# Designing a minibinder for a pentapeptide repeat protein

The target is a pentapeptide repeat-containing protein from Chromatiales, possibly a single domain of it. The binder is a 72-residue minibinder.

Target sequence: MPNEDQLIQFLYHGDFENFNKALEQMASRSIRGANLCGLDLRQLDAAGLDMRDCHLRRSDLRGLDLSTALLDGASIGGAKISGTLFPKNLGAEEINLSLVHGTRLRTIED

Starting binder: MSLEELAKLAEENPEKTKEIWEELRKAFKESDDDDDEYVEVLGNKVKLEKGEIVVAFVDPNGKFKFNVYKEQ

Predicted complex (target, then binder):
């Protein structure tokens, strides 16, 4: 069975096909806390993916559907986010704060 | 047409907002970010200026919305 380190190595090499296969074998659909800074993630299938606490500085997230992903605690400083669909529990102001200042995303519980 | 004008059009026509966003999202996913680009959205030529950021969300009423920002 693949481990979390092997999962992240697939992303690092841009191998989303094997990433998806390995993720299906995991007990949970999670990469929580992963360091993904600077990666081109435009081909990532993020549906239902737990991305909490991920480090996404300067990553390329353009066009991603993150609407069902968990993003609490993630940071997106300097990321490319044009065309990205964010979950409804993240307000535009919080997204902009993290984008500009690198703060951790904080979801709206209400 | 600018992205801001398109966003206003989408706000005024909530039934078409998802369609508008999907065409924009595809353009950004395929975009070379070195140059300005034009994309066609529902018959409108929309200019994608360098440094423009467009983000989508679903508001509390379940309505699909998007905002346009300028990169500093």
């Amino acid at each position: 069975m693949p481990n979390e380190d092997q999962l992240i190595q697939f992303l690092y090499h841009g191998d989303f096909e094997n990433f998806n296969k390995a993720l299906e074998q995991m007990a949970s659909r999670s990469i929580r806390g992963a360091n993904l800074c600077g990666l081109d993630l435009r081909q990532l299938d993020a549906a239902g993916l737990d991305m909490r606490d991920c480090h996404l500085r300067r990553s390329d997230l353009r066009g991603l559907d993150l609407s069902t992903a968990l993003l609490d605690g993630a940071s997106i400083g300097g990321a490319k986010i044009s065309g990205t669909l964010f979950p409804k529990n993240l307000g535009a102001e919080e997204i902009n704060l993290s984008l500009v200042h690198g703060t951790r995303l904080r979801t709206i519980e209400d | 047409m600018s992205l801001e004008e398109l966003a206003k059009l989408a706000e005024e026509n909530p039934e078409k907002t998802k369609e508008i966003w999907e065409e924009l999202r595809k353009a950004f996913k395929e975009s070379d970010d070195d140059d300005d680009e034009y994309v066609e959205v529902l018959g409108n030529k929309v200019k994608l200026e360098k440094g423009e950021i467009v983000v989508a969300f679903v508001d509390p009423n379940g309505k699909f919305k998007f905002n346009v920002y300028k990169e500093q």

The target's site consists mostly of loops, around R42, R62 and G78 to G91, together with a helical stretch from A92 to V100. All structures and binding effects here are inferred by computation, not observed. Each trial edits the parent sequence, meaning the best design so far. The starting binder has no reliably modelled pose.

## Trial 1: F28Q

Predicted affinity after F28Q, in helix 2, stands below that of the parent sequence. An aromatic ring gives way to a polar amide, but neither version docks convincingly, so contacts cannot explain the drop. F28 stays.

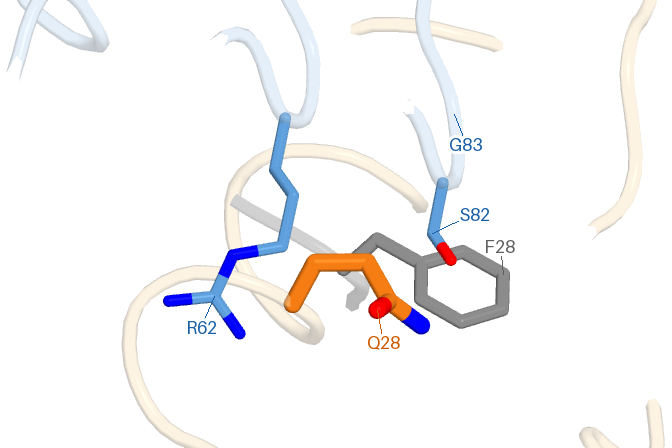
F28Q near target R62, S82 and G83, with the old side chain gray, the new one orange and the target's residues blue. Throughout, dashed lines are the polar contacts of just the one model drawn; only those that persist from model to model count as bonds in the text.

## Trial 2: Y69F

The computed affinity of the Y69F variant comes out ahead of the parent sequence's. Removing this hydroxyl from strand 4 leaves a more hydrophobic ring, although F69 makes no consistent target contact here, so the cause is unclear. The edit is carried forward.

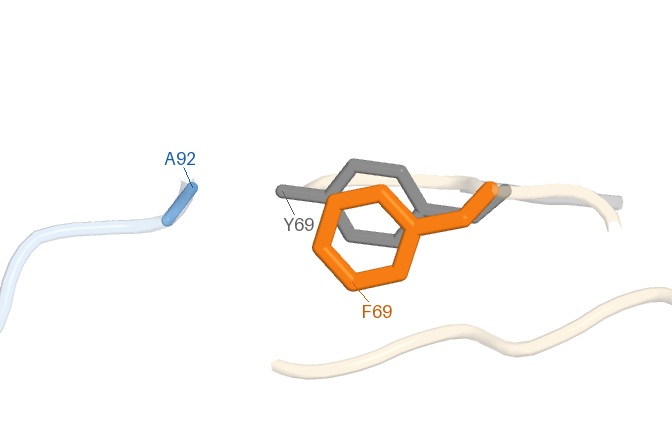
Y69F near target A92.

## Trial 3: V58Y

The V58Y variant is predicted to bind about as well as the parent sequence. On strand 3, valine rests against target L85, whereas tyrosine reaches target K88. Binder A56 picks up L85, while binder F57 loses target F86, L90 and G91. Gains and losses may cancel, and V58 stays.

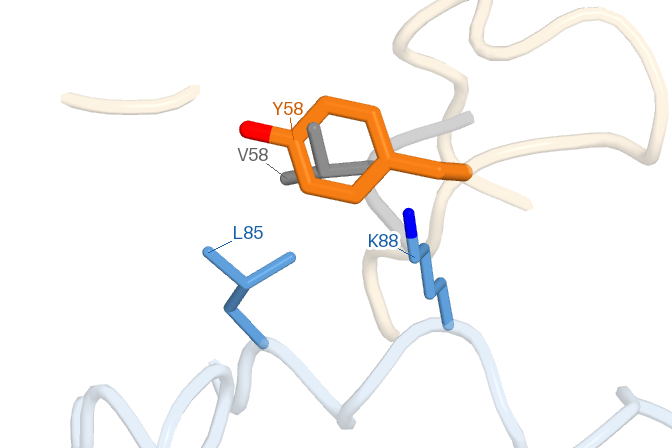
V58Y with target L85 and K88.

## Trial 4: W21S

Modelled affinity after W21S falls below that of the parent sequence. The helix 2 tryptophan covers target G83, T84 and L85, but serine only grazes L85. A new salt bridge from binder D33 to target R62 apparently cannot make up for the lost nonpolar cover. W21 stays.

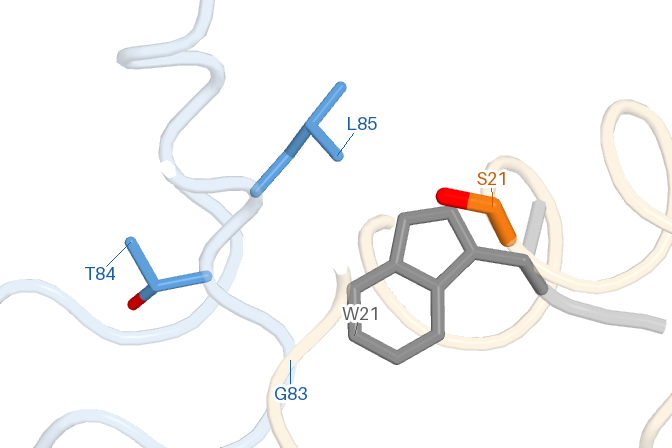
W21S with target G83, T84 and L85.

## Trial 5: D33A

Set against the parent sequence, D33A comes out about even in predicted affinity. Aspartate and alanine at this loop position both merely brush target R62, suggesting that the charge contributes little in this pose. The edit is not kept.

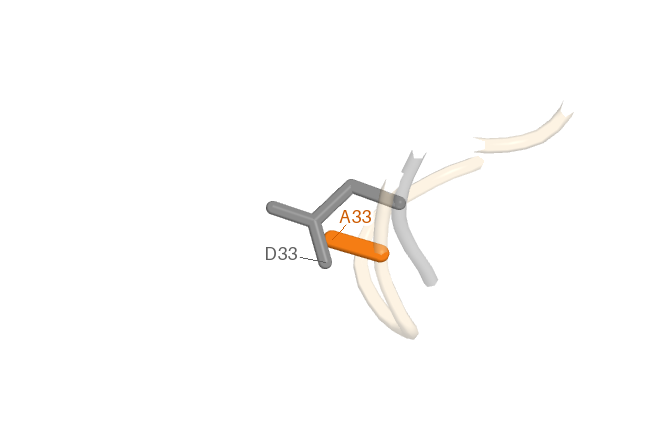
D33A, with no target residue close enough to be drawn.

## Trial 6: F28Y

The F28Y variant is expected to be a stronger binder than the parent sequence. Both rings lie against target R62, S82 and G83, so the added hydroxyl has no evident partner. Elsewhere, the backbone of binder E52 gains a hydrogen bond to target S82, and binder Q72 meets target V100, perhaps reflecting a better overall fit. Y28 is carried forward.

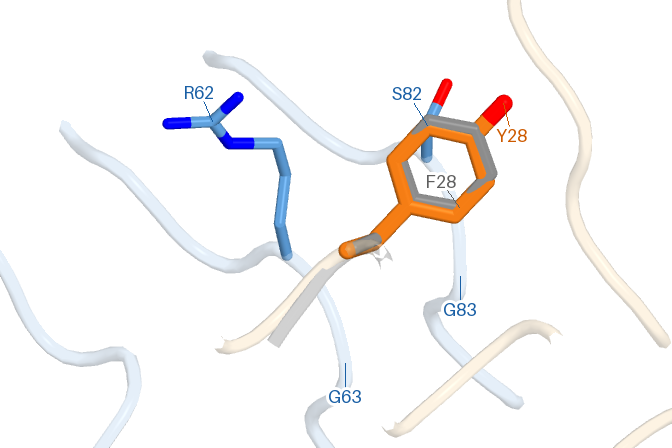
F28Y with target R62, G63, S82 and G83.

## Trial 7: V54L and F57T

Predicted affinity after V54L and F57T, both in strand 3, stands above that of the parent sequence. L54 keeps the main-chain pairing with target G83 but loses a hydrogen bond to target S82. F57 packs against target F86, L90, G91, A92 and I95, whereas threonine only skims this patch.

Meanwhile, binder W21 shifts toward target D65 and hydrogen-bonds to the target's G83 backbone, and the binder's Y28 backbone bonds to target R42. Helix 2 may be better seated, though neither edit can be credited alone. Both are kept.

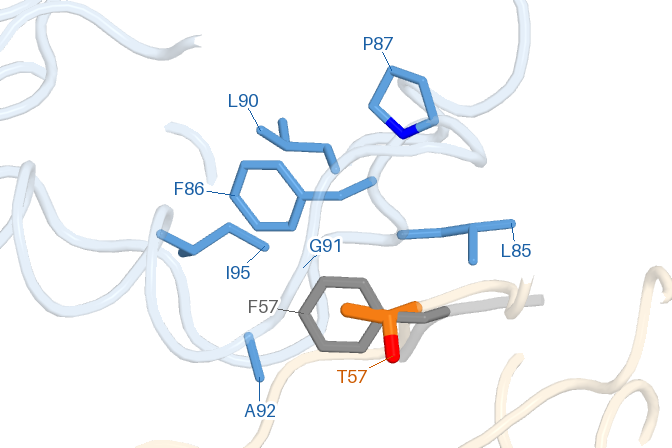
F57T with the target patch that includes F86, L90, G91, A92 and I95.

## Trial 8: S31A, I53M, V58Y and K70L

The computed affinity of the variant with S31A, I53M, V58Y and K70L comes out ahead of the parent sequence's. On strand 3, isoleucine 53 contacts only target I81, while the longer, flexible methionine also reaches target K80, S82 and L99. Y58 adds target L85 to valine's contact with K88. Loop residue A31 retains its backbone bond to target R42, and L70, on strand 4, grazes target L99 where lysine had no stable contact.

Binder F69 also gains target I81 and L99. Broader hydrophobic packing plausibly explains the result, but the contributions cannot be separated, and V58Y alone was neutral earlier. All four are carried forward.

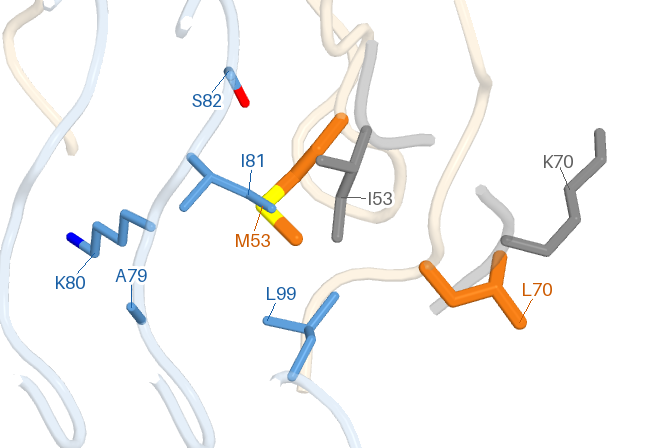
I53M and K70L near target K80, I81, S82 and L99.

## Trial 9: W21M and K26E

The variant with W21M and K26E, both in helix 2, is predicted to bind more strongly than the parent sequence. Methionine keeps tryptophan's packing on target D65 and L85 but gives up the hydrogen bond to G83. Binder L24 and Y28 now cover that glycine, and binder R25 trades a bond to the target's G63 backbone for one to its L44 backbone.

The slimmer side chain may let the helix settle. Position 26 has no lasting target contact with either charge, yet an indirect effect remains possible. Both edits are kept.

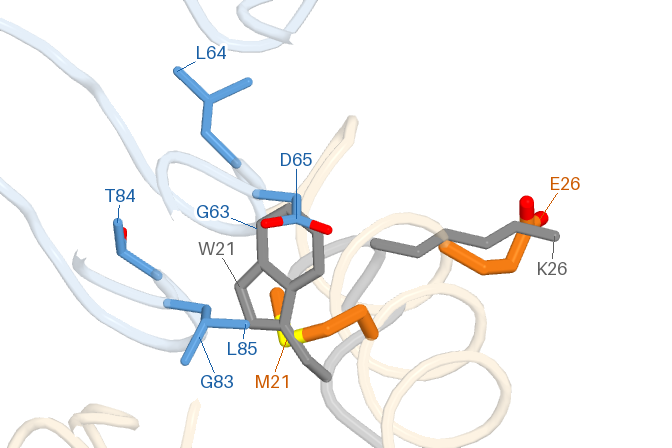
W21M and K26E with target D65, G83 and L85, the old binder laid onto the new pose.

## Trial 10: Y58Q

Modelled affinity after Y58Q stands far below that of the parent sequence. Glutamine keeps target K88 and hydrogen-bonds to the target's F86 backbone, but leaves L85. Helix 2 also loses contacts with target D65, G83 and L44. Since valine and tyrosine both serve here, nonpolar surface probably matters more than the added bond. Y58 stays.

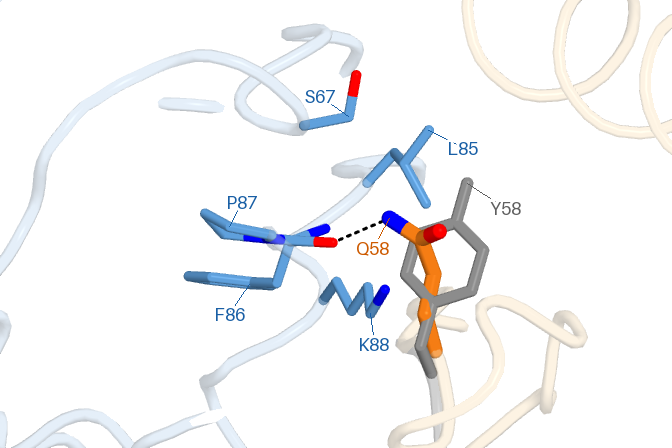
Y58Q with target L85, F86 and K88.

## Trial 11: M21I and Y28V

With M21I and Y28V, predicted affinity comes out far behind the parent sequence's. I21 loses target D65 and L85. V28 keeps target R62 and S82 but loses G83 and the backbone bond to R42. Both replacements are shorter and β-branched, which may cost reach and helix stability. Neither is kept.

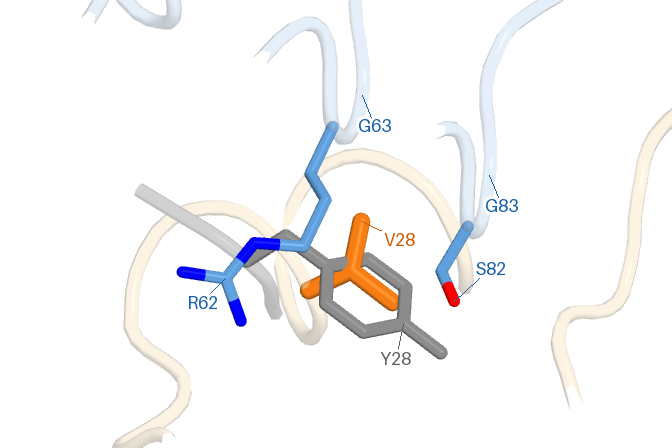
Y28V with target R62, G63, S82 and G83.

## Trial 12: M21K, Y28Q, T57V and F64M

The variant with M21K, Y28Q, T57V and F64M is expected to be a much weaker binder than the parent sequence. K21 adds a salt bridge to target D65, V57 extends its packing from target A92 to G91 and I95, and M64, on strand 4, keeps target L85. Q28 hydrogen-bonds to target S82 but lets go of G83 and R42. Binder A31 loses its bond to R42 too.

Losing the ring at 28 is a plausible cause, consistent with trial 1, but it is not isolated. All four edits are discarded.

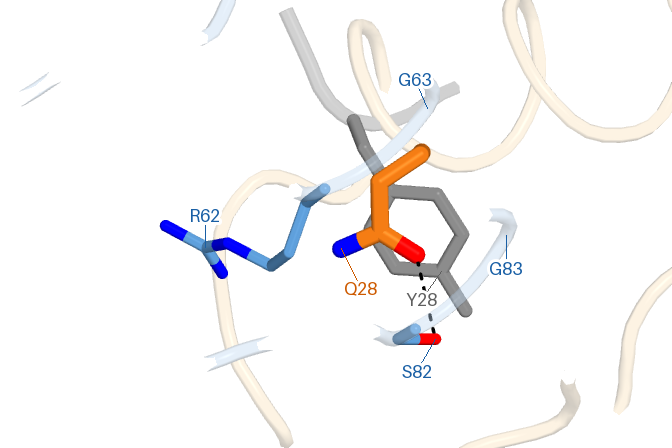
Y28Q with target R62, G63, S82 and G83.

## Trial 13: Y28M

Computed affinity after Y28M lies far below that of the parent sequence. Methionine still touches target R62, S82 and G83, but the backbone bond to R42 disappears. Binder M21 loses target D65, and binder R25 loses target L44. This single edit suggests that a flat, rigid ring positions helix 2 in a way a flexible chain cannot. Y28 stays.

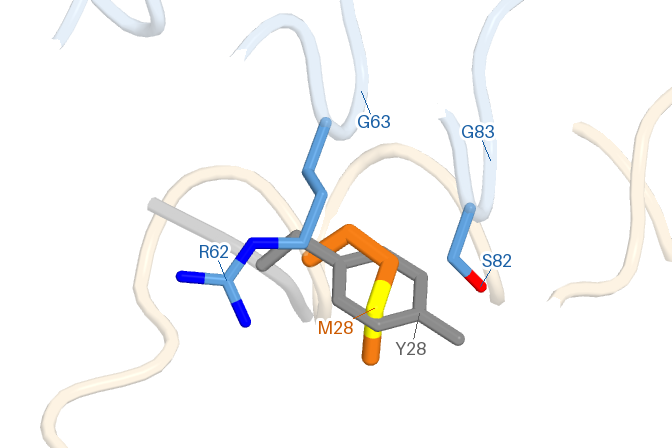
Y28M with target R62, G63, S82 and G83.

## Trial 14: R25I, D32Y, M53G and F64M

The predicted affinity of the variant with R25I, D32Y, M53G and F64M comes out far behind the parent sequence's. I25 rests on target G63 but cannot make arginine's hydrogen bonds to the target backbone at R42 and L44. G53 gives up methionine's broad packing and scarcely reaches target S82. In the loop, Y32 lies against target R42 where aspartate only brushed R62, and M64 retains target L85. The losses at 25 and 53 could each contribute. None of the edits is kept.

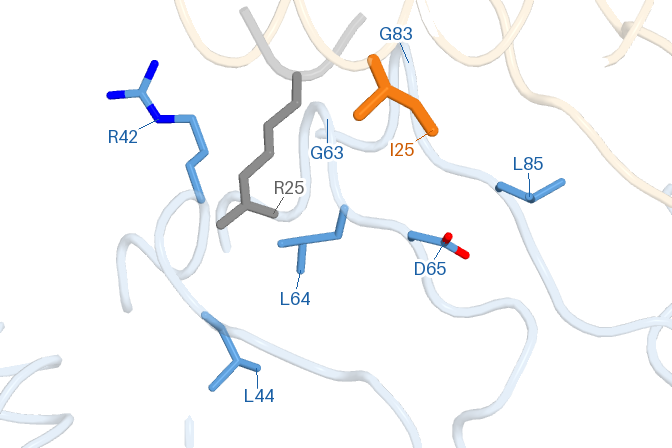
R25I with target R42, L44 and G63.

## Trial 15: L24S and A31S

The variant with L24S and A31S is modelled as a much weaker binder than the parent sequence. Serine 24 loses leucine's contact with target G83, while serine 31 loses the backbone bonds to target R42 and R62. Serine at 31 bonded to R42 in an earlier parent, so the lost leucine may matter more, although neither edit is tested alone. Both are discarded.

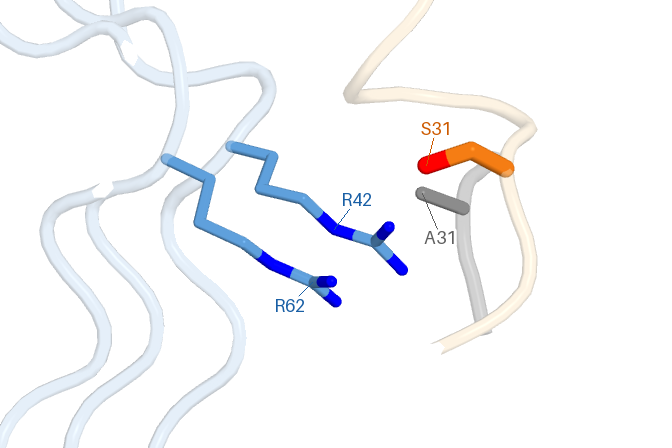
A31S with target R42 and R62.

## Trial 16: K29Q, A56D, G62D and F69L

Predicted affinity after K29Q, A56D, G62D and F69L stands far below that of the parent sequence, and no reliable pose remains. In the parent, binder K29 and G62 only graze target R42 and K88, respectively. Binder A56, however, pairs its backbone with target T84 and F86 and touches L85, while binder F69 packs against target I81, A92, I95, N96 and L99. Burying a charge at 56 or shrinking 69 could disrupt this core, but the cause is unresolved. The parent is retained.

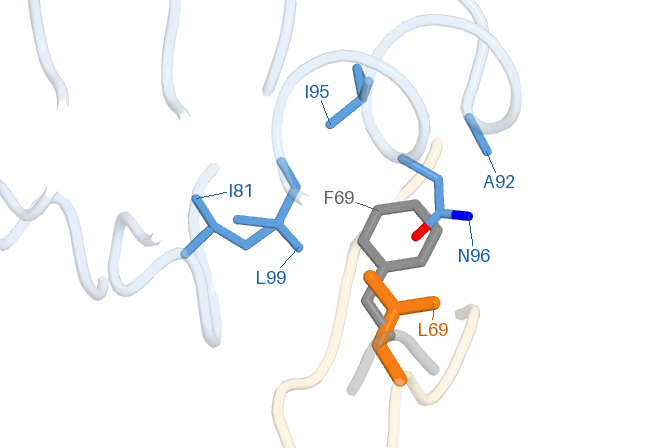
F69L with target I81, A92, I95, N96 and L99.

## What this target wants from a binder

The best design comes from trial 9. It carries W21M, K26E, F28Y, S31A, I53M, V54L, F57T, V58Y, Y69F and K70L, and is predicted to bind far better than the start, with a confidently modelled interface.

Final binder: MSLEELAKLAEENPEKTKEIMEELREAYKEADDDDDEYVEVLGNKVKLEKGEMLVATYDPNGKFKFNVFLEQ

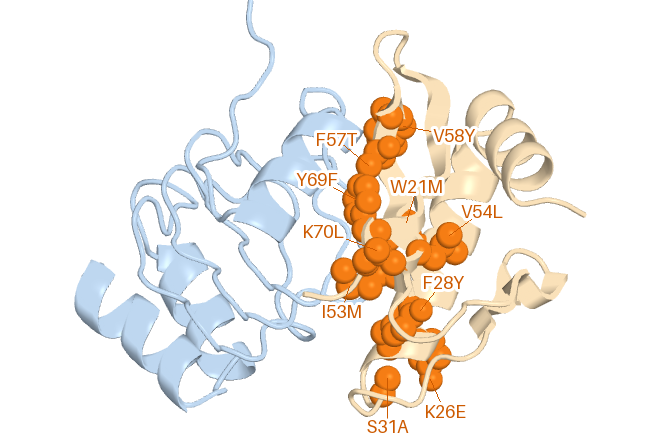
The final complex, with the target pale blue, the binder pale orange and side chains that differ from the start as orange spheres.

The predictions favor a binder strand that pairs with the target backbone at G83, T84 and F86, here through L54 and A56, with nonpolar side chains around it. Binder M53, V55 and F69 cover the hydrophobic patch around target I81, while binder M21, A56, Y58 and F64 surround target L85. A large ring appears unnecessary at binder position 57.

On helix 2, the models favor an aromatic residue at 28, preferably tyrosine, against target R62, S82 and G83. They also support a long nonpolar side chain at 21, leucine at 24 and arginine at 25 to reach the target backbone, though most of this evidence comes from combined edits.

The predictions argue against removing the ring at binder position 28, placing serine at 21 or placing glutamine at 58. More tentatively, they discourage glycine at 53 and a charge at 56. In these trials, a new hydrogen bond or salt bridge often fails to repay the packing that is lost.